Shaping a nanobody against a RusA family endodeoxyribonuclease

How can one binder satisfy both a patch of β-strands, with aromatic side chains and backbone groups to pair with, and a neighbouring loop bearing arginine and glutamine? That is the problem posed by this site on a RusA family crossover junction endodeoxyribonuclease from Burkholderiaceae. All structures and effects on binding described here are computed, not measured.

The target sequence: MTARDMFSPSQTGLSQFIVLPLPPSVNTYWRKSPHGMYITQQGKDFRLQVAEIVAERQCLKFGTKRLFMAVRLCMRDKRASDLDNRMKALLDALEHAGVFDNDEQIDELTILRGPIVKGGECYVMISEREQ

The starting nanobody: QVQLVESGGGLVQAGGSLRLSCAASGFTISKNVAGWYRQAPGKEREFVAAISGSGVFSYYADSVKGRFTISRDNAKNTVYLQMNSLKPEDTAVYYCAVGRGGVLNPRNEDAYWGQGTQVTVSS

Numbering runs sequentially along each chain, without an antibody scheme. At the start, the binder's CDR2 lies against target Phe17, Arg72, Pro115, Tyr123 and Met125. In CDR3, Gly102 and Leu104 pair backbone to backbone with target Val19 and Phe17. Each step is compared with the reference, the best design so far.

What follows from V103T/N105S in CDR3? The variant is predicted to bind far worse. In the reference, binder Val103 rests against target Arg57 and Cys59, while binder Asn105 hydrogen-bonds to target Gln16 and touches Leu60. Added polarity at 103 or shorter reach at 105 could be responsible, but the variant cannot be placed reliably.

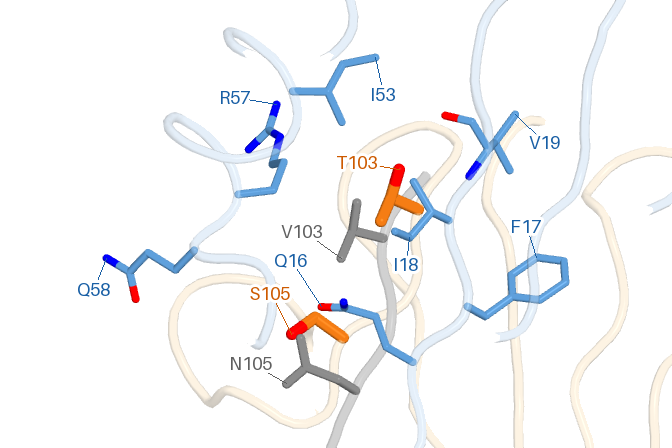
V103T/N105S overlaid on the reference pose near target Gln16, Phe17 and Arg57, with old side chains gray, new ones orange and target residues blue. In every panel, a dashed line is a polar contact in that particular model; some don't hold up in repeat predictions, and the text doesn't count them.

How does P106F/R107G, further along CDR3, fare? The modelled interface deteriorates sharply. Binder Pro106 only grazes the target, whereas Arg107 lies against target Leu14 and Leu60. No dependable pose emerges for the variant. Removing a proline and adding a glycine may loosen the loop, besides deleting the arginine side chain.

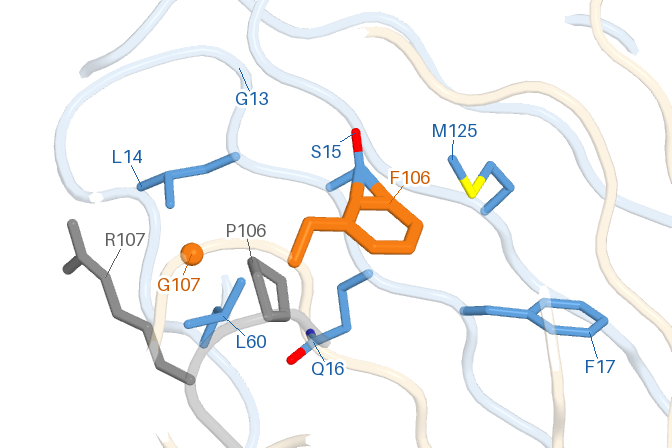
P106F/R107G beside target Leu14, Ser15 and Leu60.

What about E109T/D110L, late in CDR3? The pair is predicted to be advantageous and enters the reference. Binder Glu109 hardly reaches target Gln58, but Thr109 hydrogen-bonds to it through both backbone and side chain. Binder Leu110 gives up the aspartate's salt bridge to target Arg57 and lies along Arg57 and Gln58. These polar residues have methylene groups that a leucine can cover, which may help, though neither swap is tested alone.

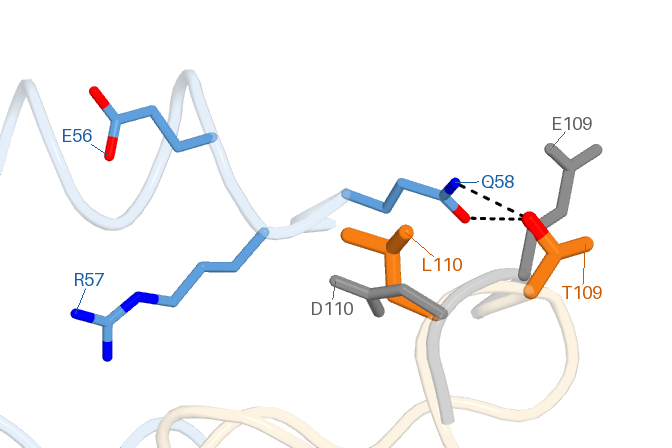
E109T/D110L beside target Glu56, Arg57 and Gln58.

What does V33I do in CDR1? The design is predicted to bind better, and the swap is kept. Binder Val33 only brushes target Val19 in the current reference, whereas Ile33 meets the rings of target Phe17 and Tyr123. The pose shifts, and binder Phe47 leaves target Met125. One extra carbon plausibly fills space beside the two aromatic residues.

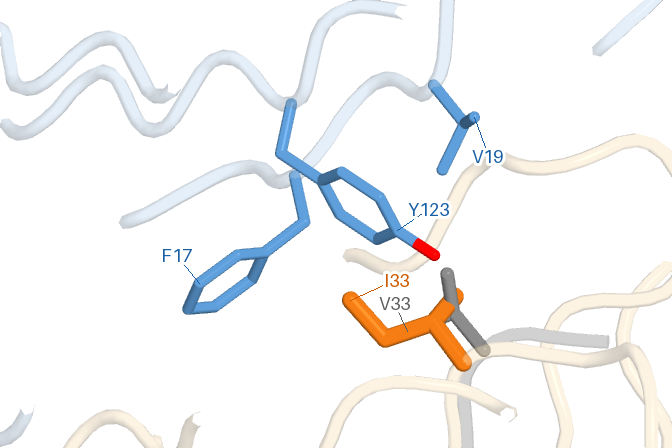
V33I beside target Phe17, Val19 and Tyr123.

How does the design respond to S58G/L110V, in CDR2 and CDR3? It is far less likely to bind, by the model. Binder Ser58 has only glancing contact with target Asp5, Met6 and Phe7. Glycine may make CDR2 more flexible, and valine may fall short of target Arg57 and Gln58, but without a trustworthy pose both ideas are conjecture.

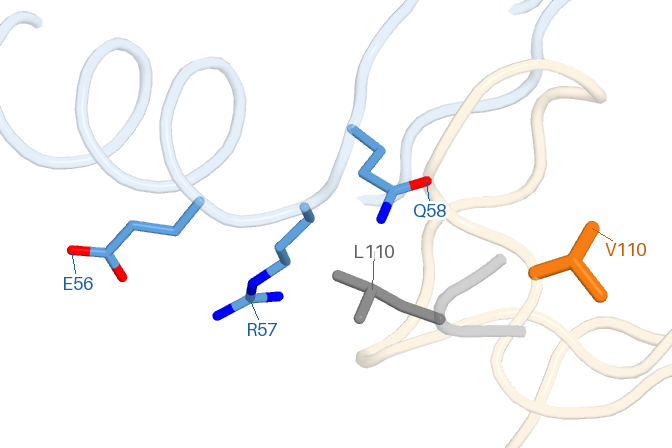
L110V overlaid on the reference pose near target Glu56, Arg57 and Gln58.

What comes of F57Y/L110S, in the same two loops? The pair is predicted to be severely damaging. Binder Tyr57 keeps the phenylalanine's contacts with target Arg72, Pro115 and Tyr123 and adds Gly114, but binder Ser110 scarcely reaches target Arg57. The pose shifts, and binder Val56 leaves target Pro115. Losing the leucine's cover is a plausible cause, though the tyrosine may contribute.

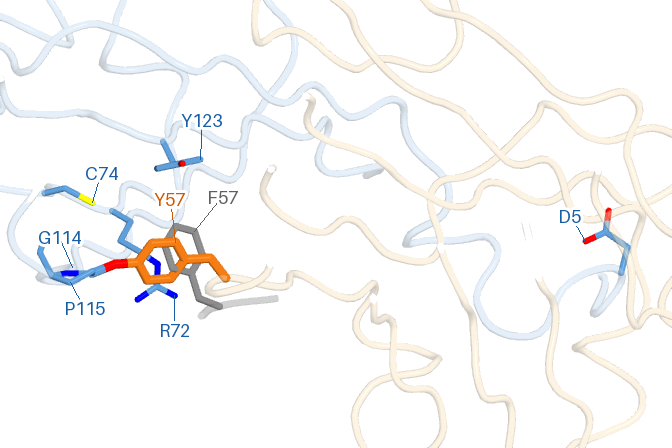
F57Y beside target Arg72, Gly114, Pro115 and Tyr123.

And P106I/L110N, both in CDR3? Predicted binding is far worse. Binder Ile106 stays peripheral, like the proline, while Asn110 has no lasting target contact. In the shifted pose, binder Asn108 also loses its hydrogen bond to the backbone of target Arg57. New nonpolar contacts elsewhere apparently cannot make up for a looser hold on this target loop.

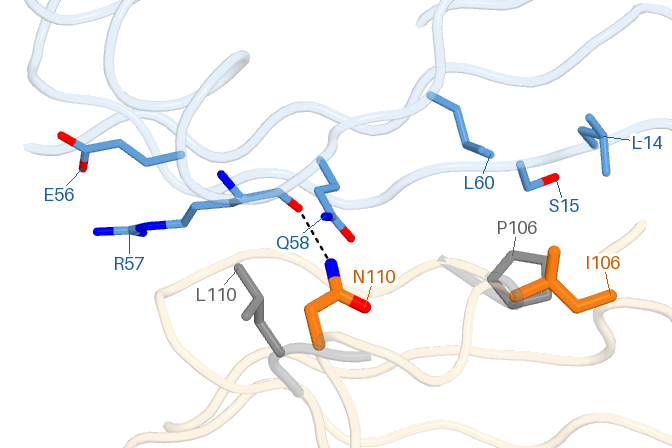
P106I/L110N beside target Leu14, Arg57, Gln58 and Leu60.

What happens when N105Y/N108L replaces both CDR3 asparagines? The modelled interface deteriorates greatly. Binder Asn105 hydrogen-bonds to target Gln16 and the Gln58 backbone, and binder Asn108 to the backbone of target Arg57 and Gln58. After the swaps the pose moves, Tyr105 merely skims target Asp84, and Leu108 finds no steady partner. The small amides probably supply a hydrogen-bonding geometry that these replacements cannot.

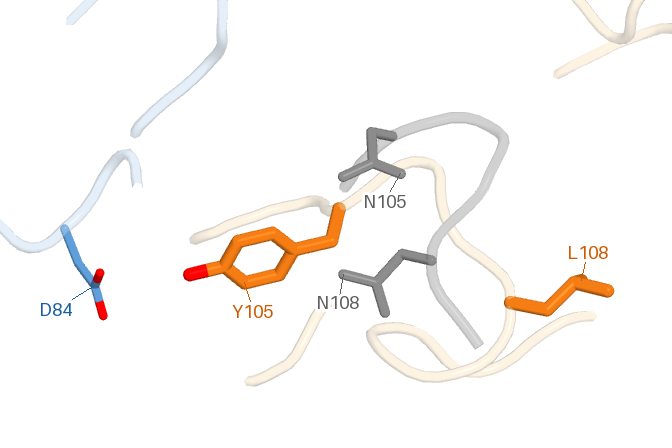
N105Y/N108L near target Asp84, with the reference binder overlaid on the variant's pose.

Where does N32R/G101L, in CDR1 and CDR3, lead? The modelled interface improves, and both swaps are carried forward. Binder Leu101 retains the glycine's backbone hydrogen bond to target Arg57 and adds side-chain contact with it. Binder Gly53 gains a backbone hydrogen bond to target Tyr123. Position 32 has no steady target contact before or after, so the leucine is the more visible explanation, although a role for Arg32 cannot be excluded.

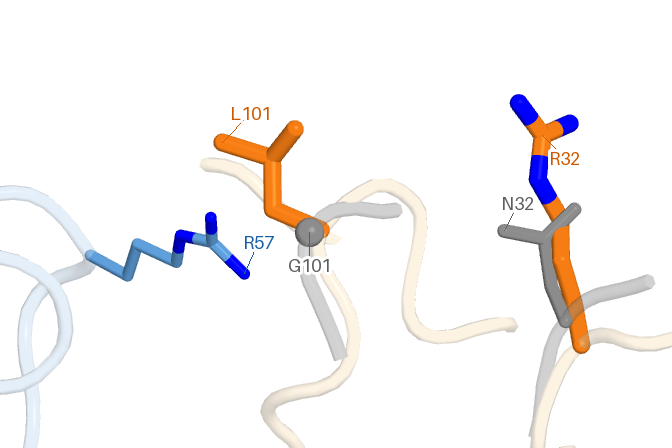
N32R/G101L with target Arg57.

What if L101Y/L110H puts rings in place of two CDR3 leucines? The variant is predicted to bind much worse. Binder Tyr101 preserves the contacts with target Arg57. Binder His110 touches and hydrogen-bonds to target Gln58 but no longer covers Arg57. This suggests that a new hydrogen bond is a poor substitute for the leucine's fit at 110.

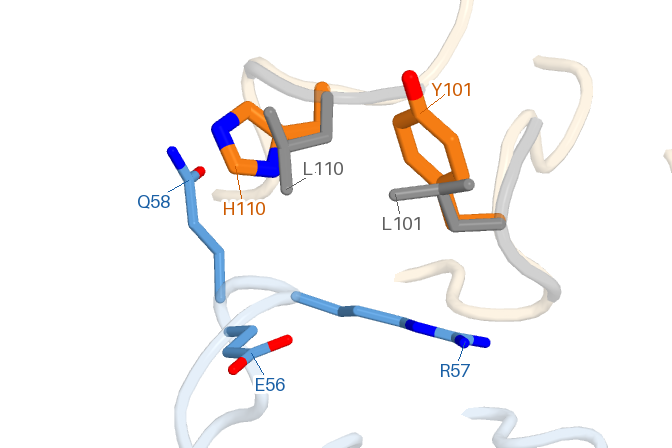
L101Y/L110H beside target Glu56, Arg57 and Gln58.

What is the effect of Y59K in CDR2? This single swap is predicted to be severely damaging. Binder Tyr59 spans target Phe17 and Met125, whereas lysine keeps only Met125. Binder Gly53 also loses its bond to target Tyr123, and the side chain of binder Leu104 leaves target Phe17. A broad ring probably suits this nonpolar patch better than a flexible, charged chain.

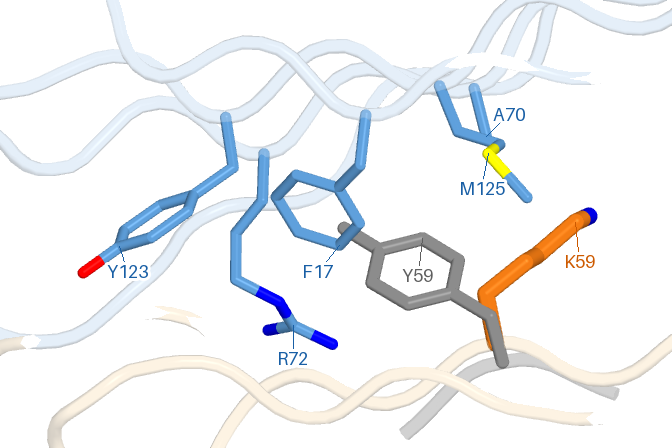
Y59K beside target Phe17, Arg72, Tyr123 and Met125.

How does N108S/T109S in CDR3 turn out? By the model, it is much less likely to bind. Binder Ser109 keeps the threonine's hydrogen bonds to target Gln58, but Ser108 loses the asparagine's bonds to the target backbone. The pose shifts, drawing binder Ile33 and Gly53 off target Tyr123. Serine may simply be too short at 108, though the paired swaps leave this unproven.

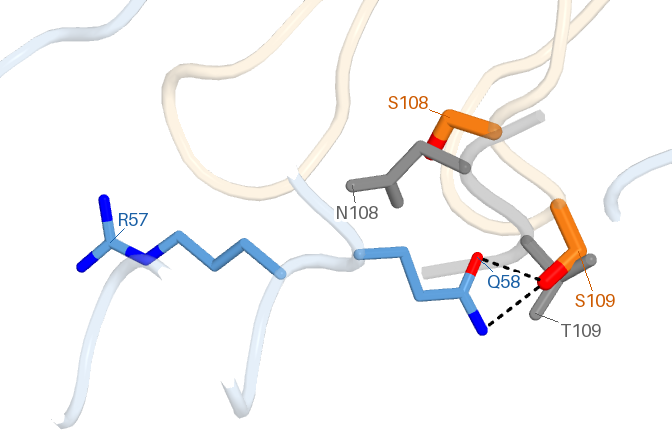
N108S/T109S beside target Arg57 and Gln58.

What does S52F/F57Y do in CDR2? The modelled interface deteriorates. Binder Phe52 touches target Tyr123, as serine already does, while binder Tyr57 keeps target Arg72 and Pro115 but loses Tyr123. Binder Val56 also leaves target Pro115. Since Tyr57 reaches Tyr123 in the earlier step, crowding by the new ring at 52 is one possible reading.

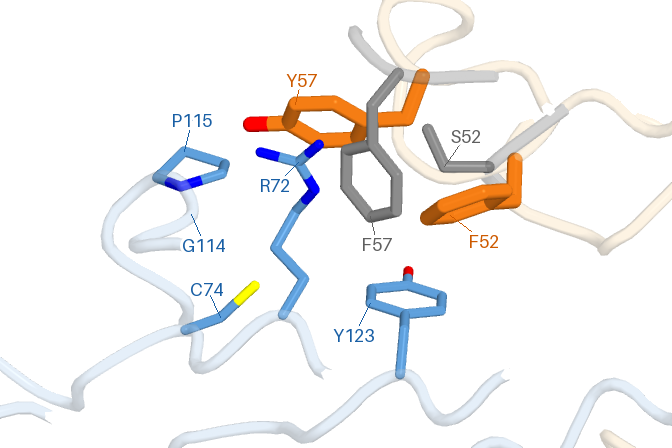
S52F/F57Y beside target Arg72, Pro115 and Tyr123.

What about F57L alone? It is predicted to bind worse. Binder Leu57 meets target Arg72, Pro115 and Tyr123 just as phenylalanine does, so its partners alone do not explain the result. Elsewhere, binder Tyr59 loses target Met125 and binder Leu104 loses its side-chain contact with target Phe17. The flat ring may help seat the wider interface.

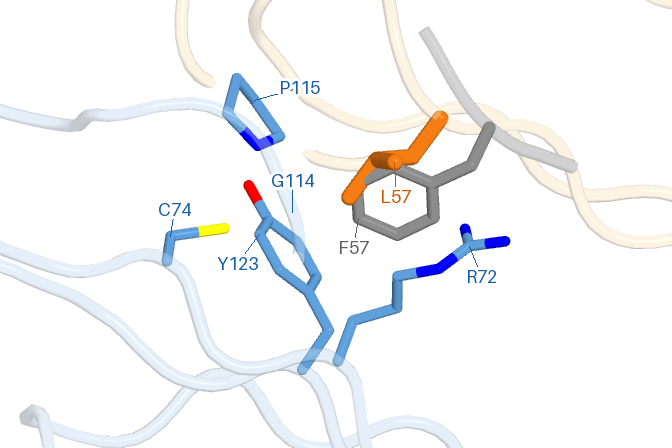
F57L beside target Arg72, Pro115 and Tyr123.

How do the β-branched side chains of L101I/L110T fare in CDR3? They are predicted to be highly damaging. Binder Ile101 only grazes target Arg57 and loses the backbone hydrogen bond, while binder Thr110 hardly meets target Gln58. The pose shifts as well. Glycine, leucine and tyrosine all keep that bond at 101, so branching near the backbone may interfere, unless the change at 110 is responsible.

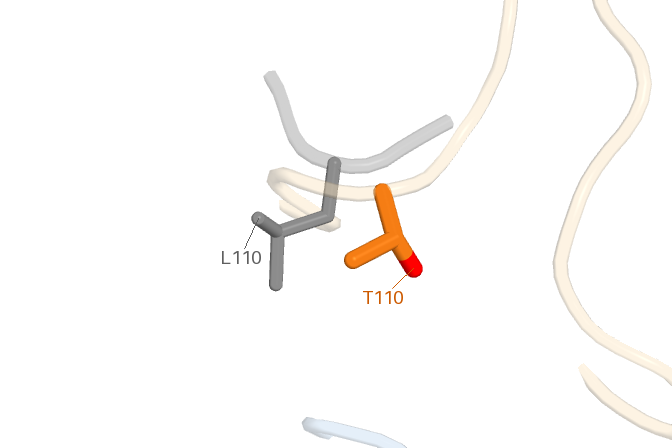
L110T, with the reference binder overlaid on the variant's pose.

What results from N105Y/L110F, also in CDR3? The design is far less likely to bind, by the model. It adopts a different pose, with binder Tyr105 brushing target Asp84 and binder Phe110 against target Leu112. Both steps containing N105Y move the binder, which hints that the asparagine's bonds to target Gln16 and Gln58 help hold it in place.

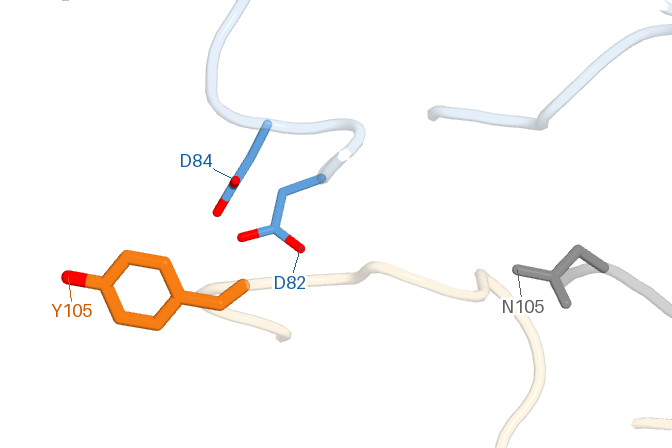
N105Y near target Asp82 and Asp84, with the reference binder overlaid on the variant's pose.

What follows from Y59W/L101Y, in CDR2 and CDR3? The pair is predicted to be tolerated, with little change, and the reference stays. Binder Trp59 keeps target Phe17 and Met125 and adds Arg72 and Tyr123, while binder Tyr101 holds target Arg57 as leucine does. Extra contacts thus need not bring a gain. Unless the swaps offset each other, this also points to His110 as the liability in L101Y/L110H.

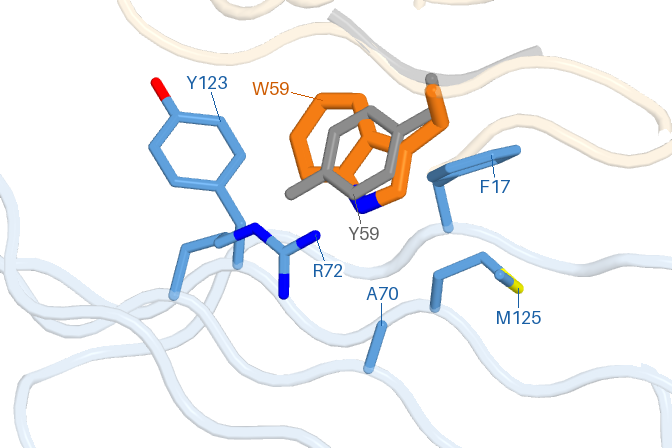
Y59W beside target Phe17, Arg72, Tyr123 and Met125.

How does F57N/L110F, across the same loops, fare? Predicted binding is far worse. Binder Asn57 hydrogen-bonds to target Arg72 but gives up Pro115 and Tyr123, and binder Ile33 and Gly53 also lose target Tyr123. Binder Phe110 still lies against target Arg57 and Gln58, so the missing ring at binder position 57 is the likelier cause.

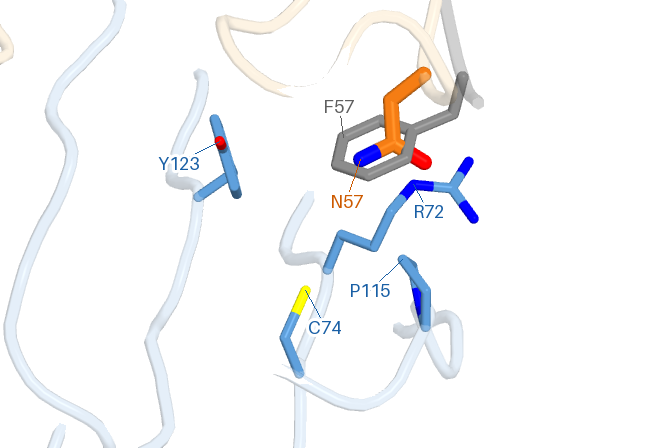
F57N beside target Arg72, Cys74, Pro115 and Tyr123.

The best design carries N32R/V33I/G101L/E109T/D110L. It is predicted to bind far better than the start, with a confidently modelled interface.

Its sequence: QVQLVESGGGLVQAGGSLRLSCAASGFTISKRIAGWYRQAPGKEREFVAAISGSGVFSYYADSVKGRFTISRDNAKNTVYLQMNSLKPEDTAVYYCAVGRLGVLNPRNTLAYWGQGTQVTVSS

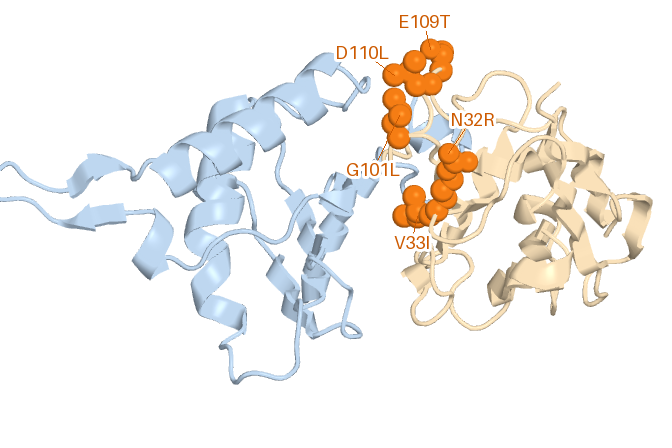
The final complex, with the target pale blue, the binder pale orange and side chains that differ from the start as orange spheres.

Over target Phe17, Pro115, Tyr123 and Met125, the predictions favor broad nonpolar cover from the binder: isoleucine at 33, phenylalanine at 57 and an aromatic ring at 59, either tyrosine or apparently tryptophan. Alongside, binder Gly102 and Leu104 keep their backbone pairing with the target strand.

Around target Arg57 and Gln58, they favor binder Leu101, Val103 and Leu110 for packing, with Asn105, Asn108 and Thr109 supplying hydrogen bonds. Tyrosine seems acceptable at 101, and the original salt bridge at 110 is dispensable. These preferences come from paired swaps, so each is less certain individually.

The predictions argue against lysine at binder position 59, losing the ring at 57, and replacing the CDR3 asparagines or Pro106. Every step that replaces Leu110 is also predicted to bind far worse, though always with a second swap present. Even this target's polar loop appears to want close-fitting hydrocarbon, with polar groups placed where they can reach a partner.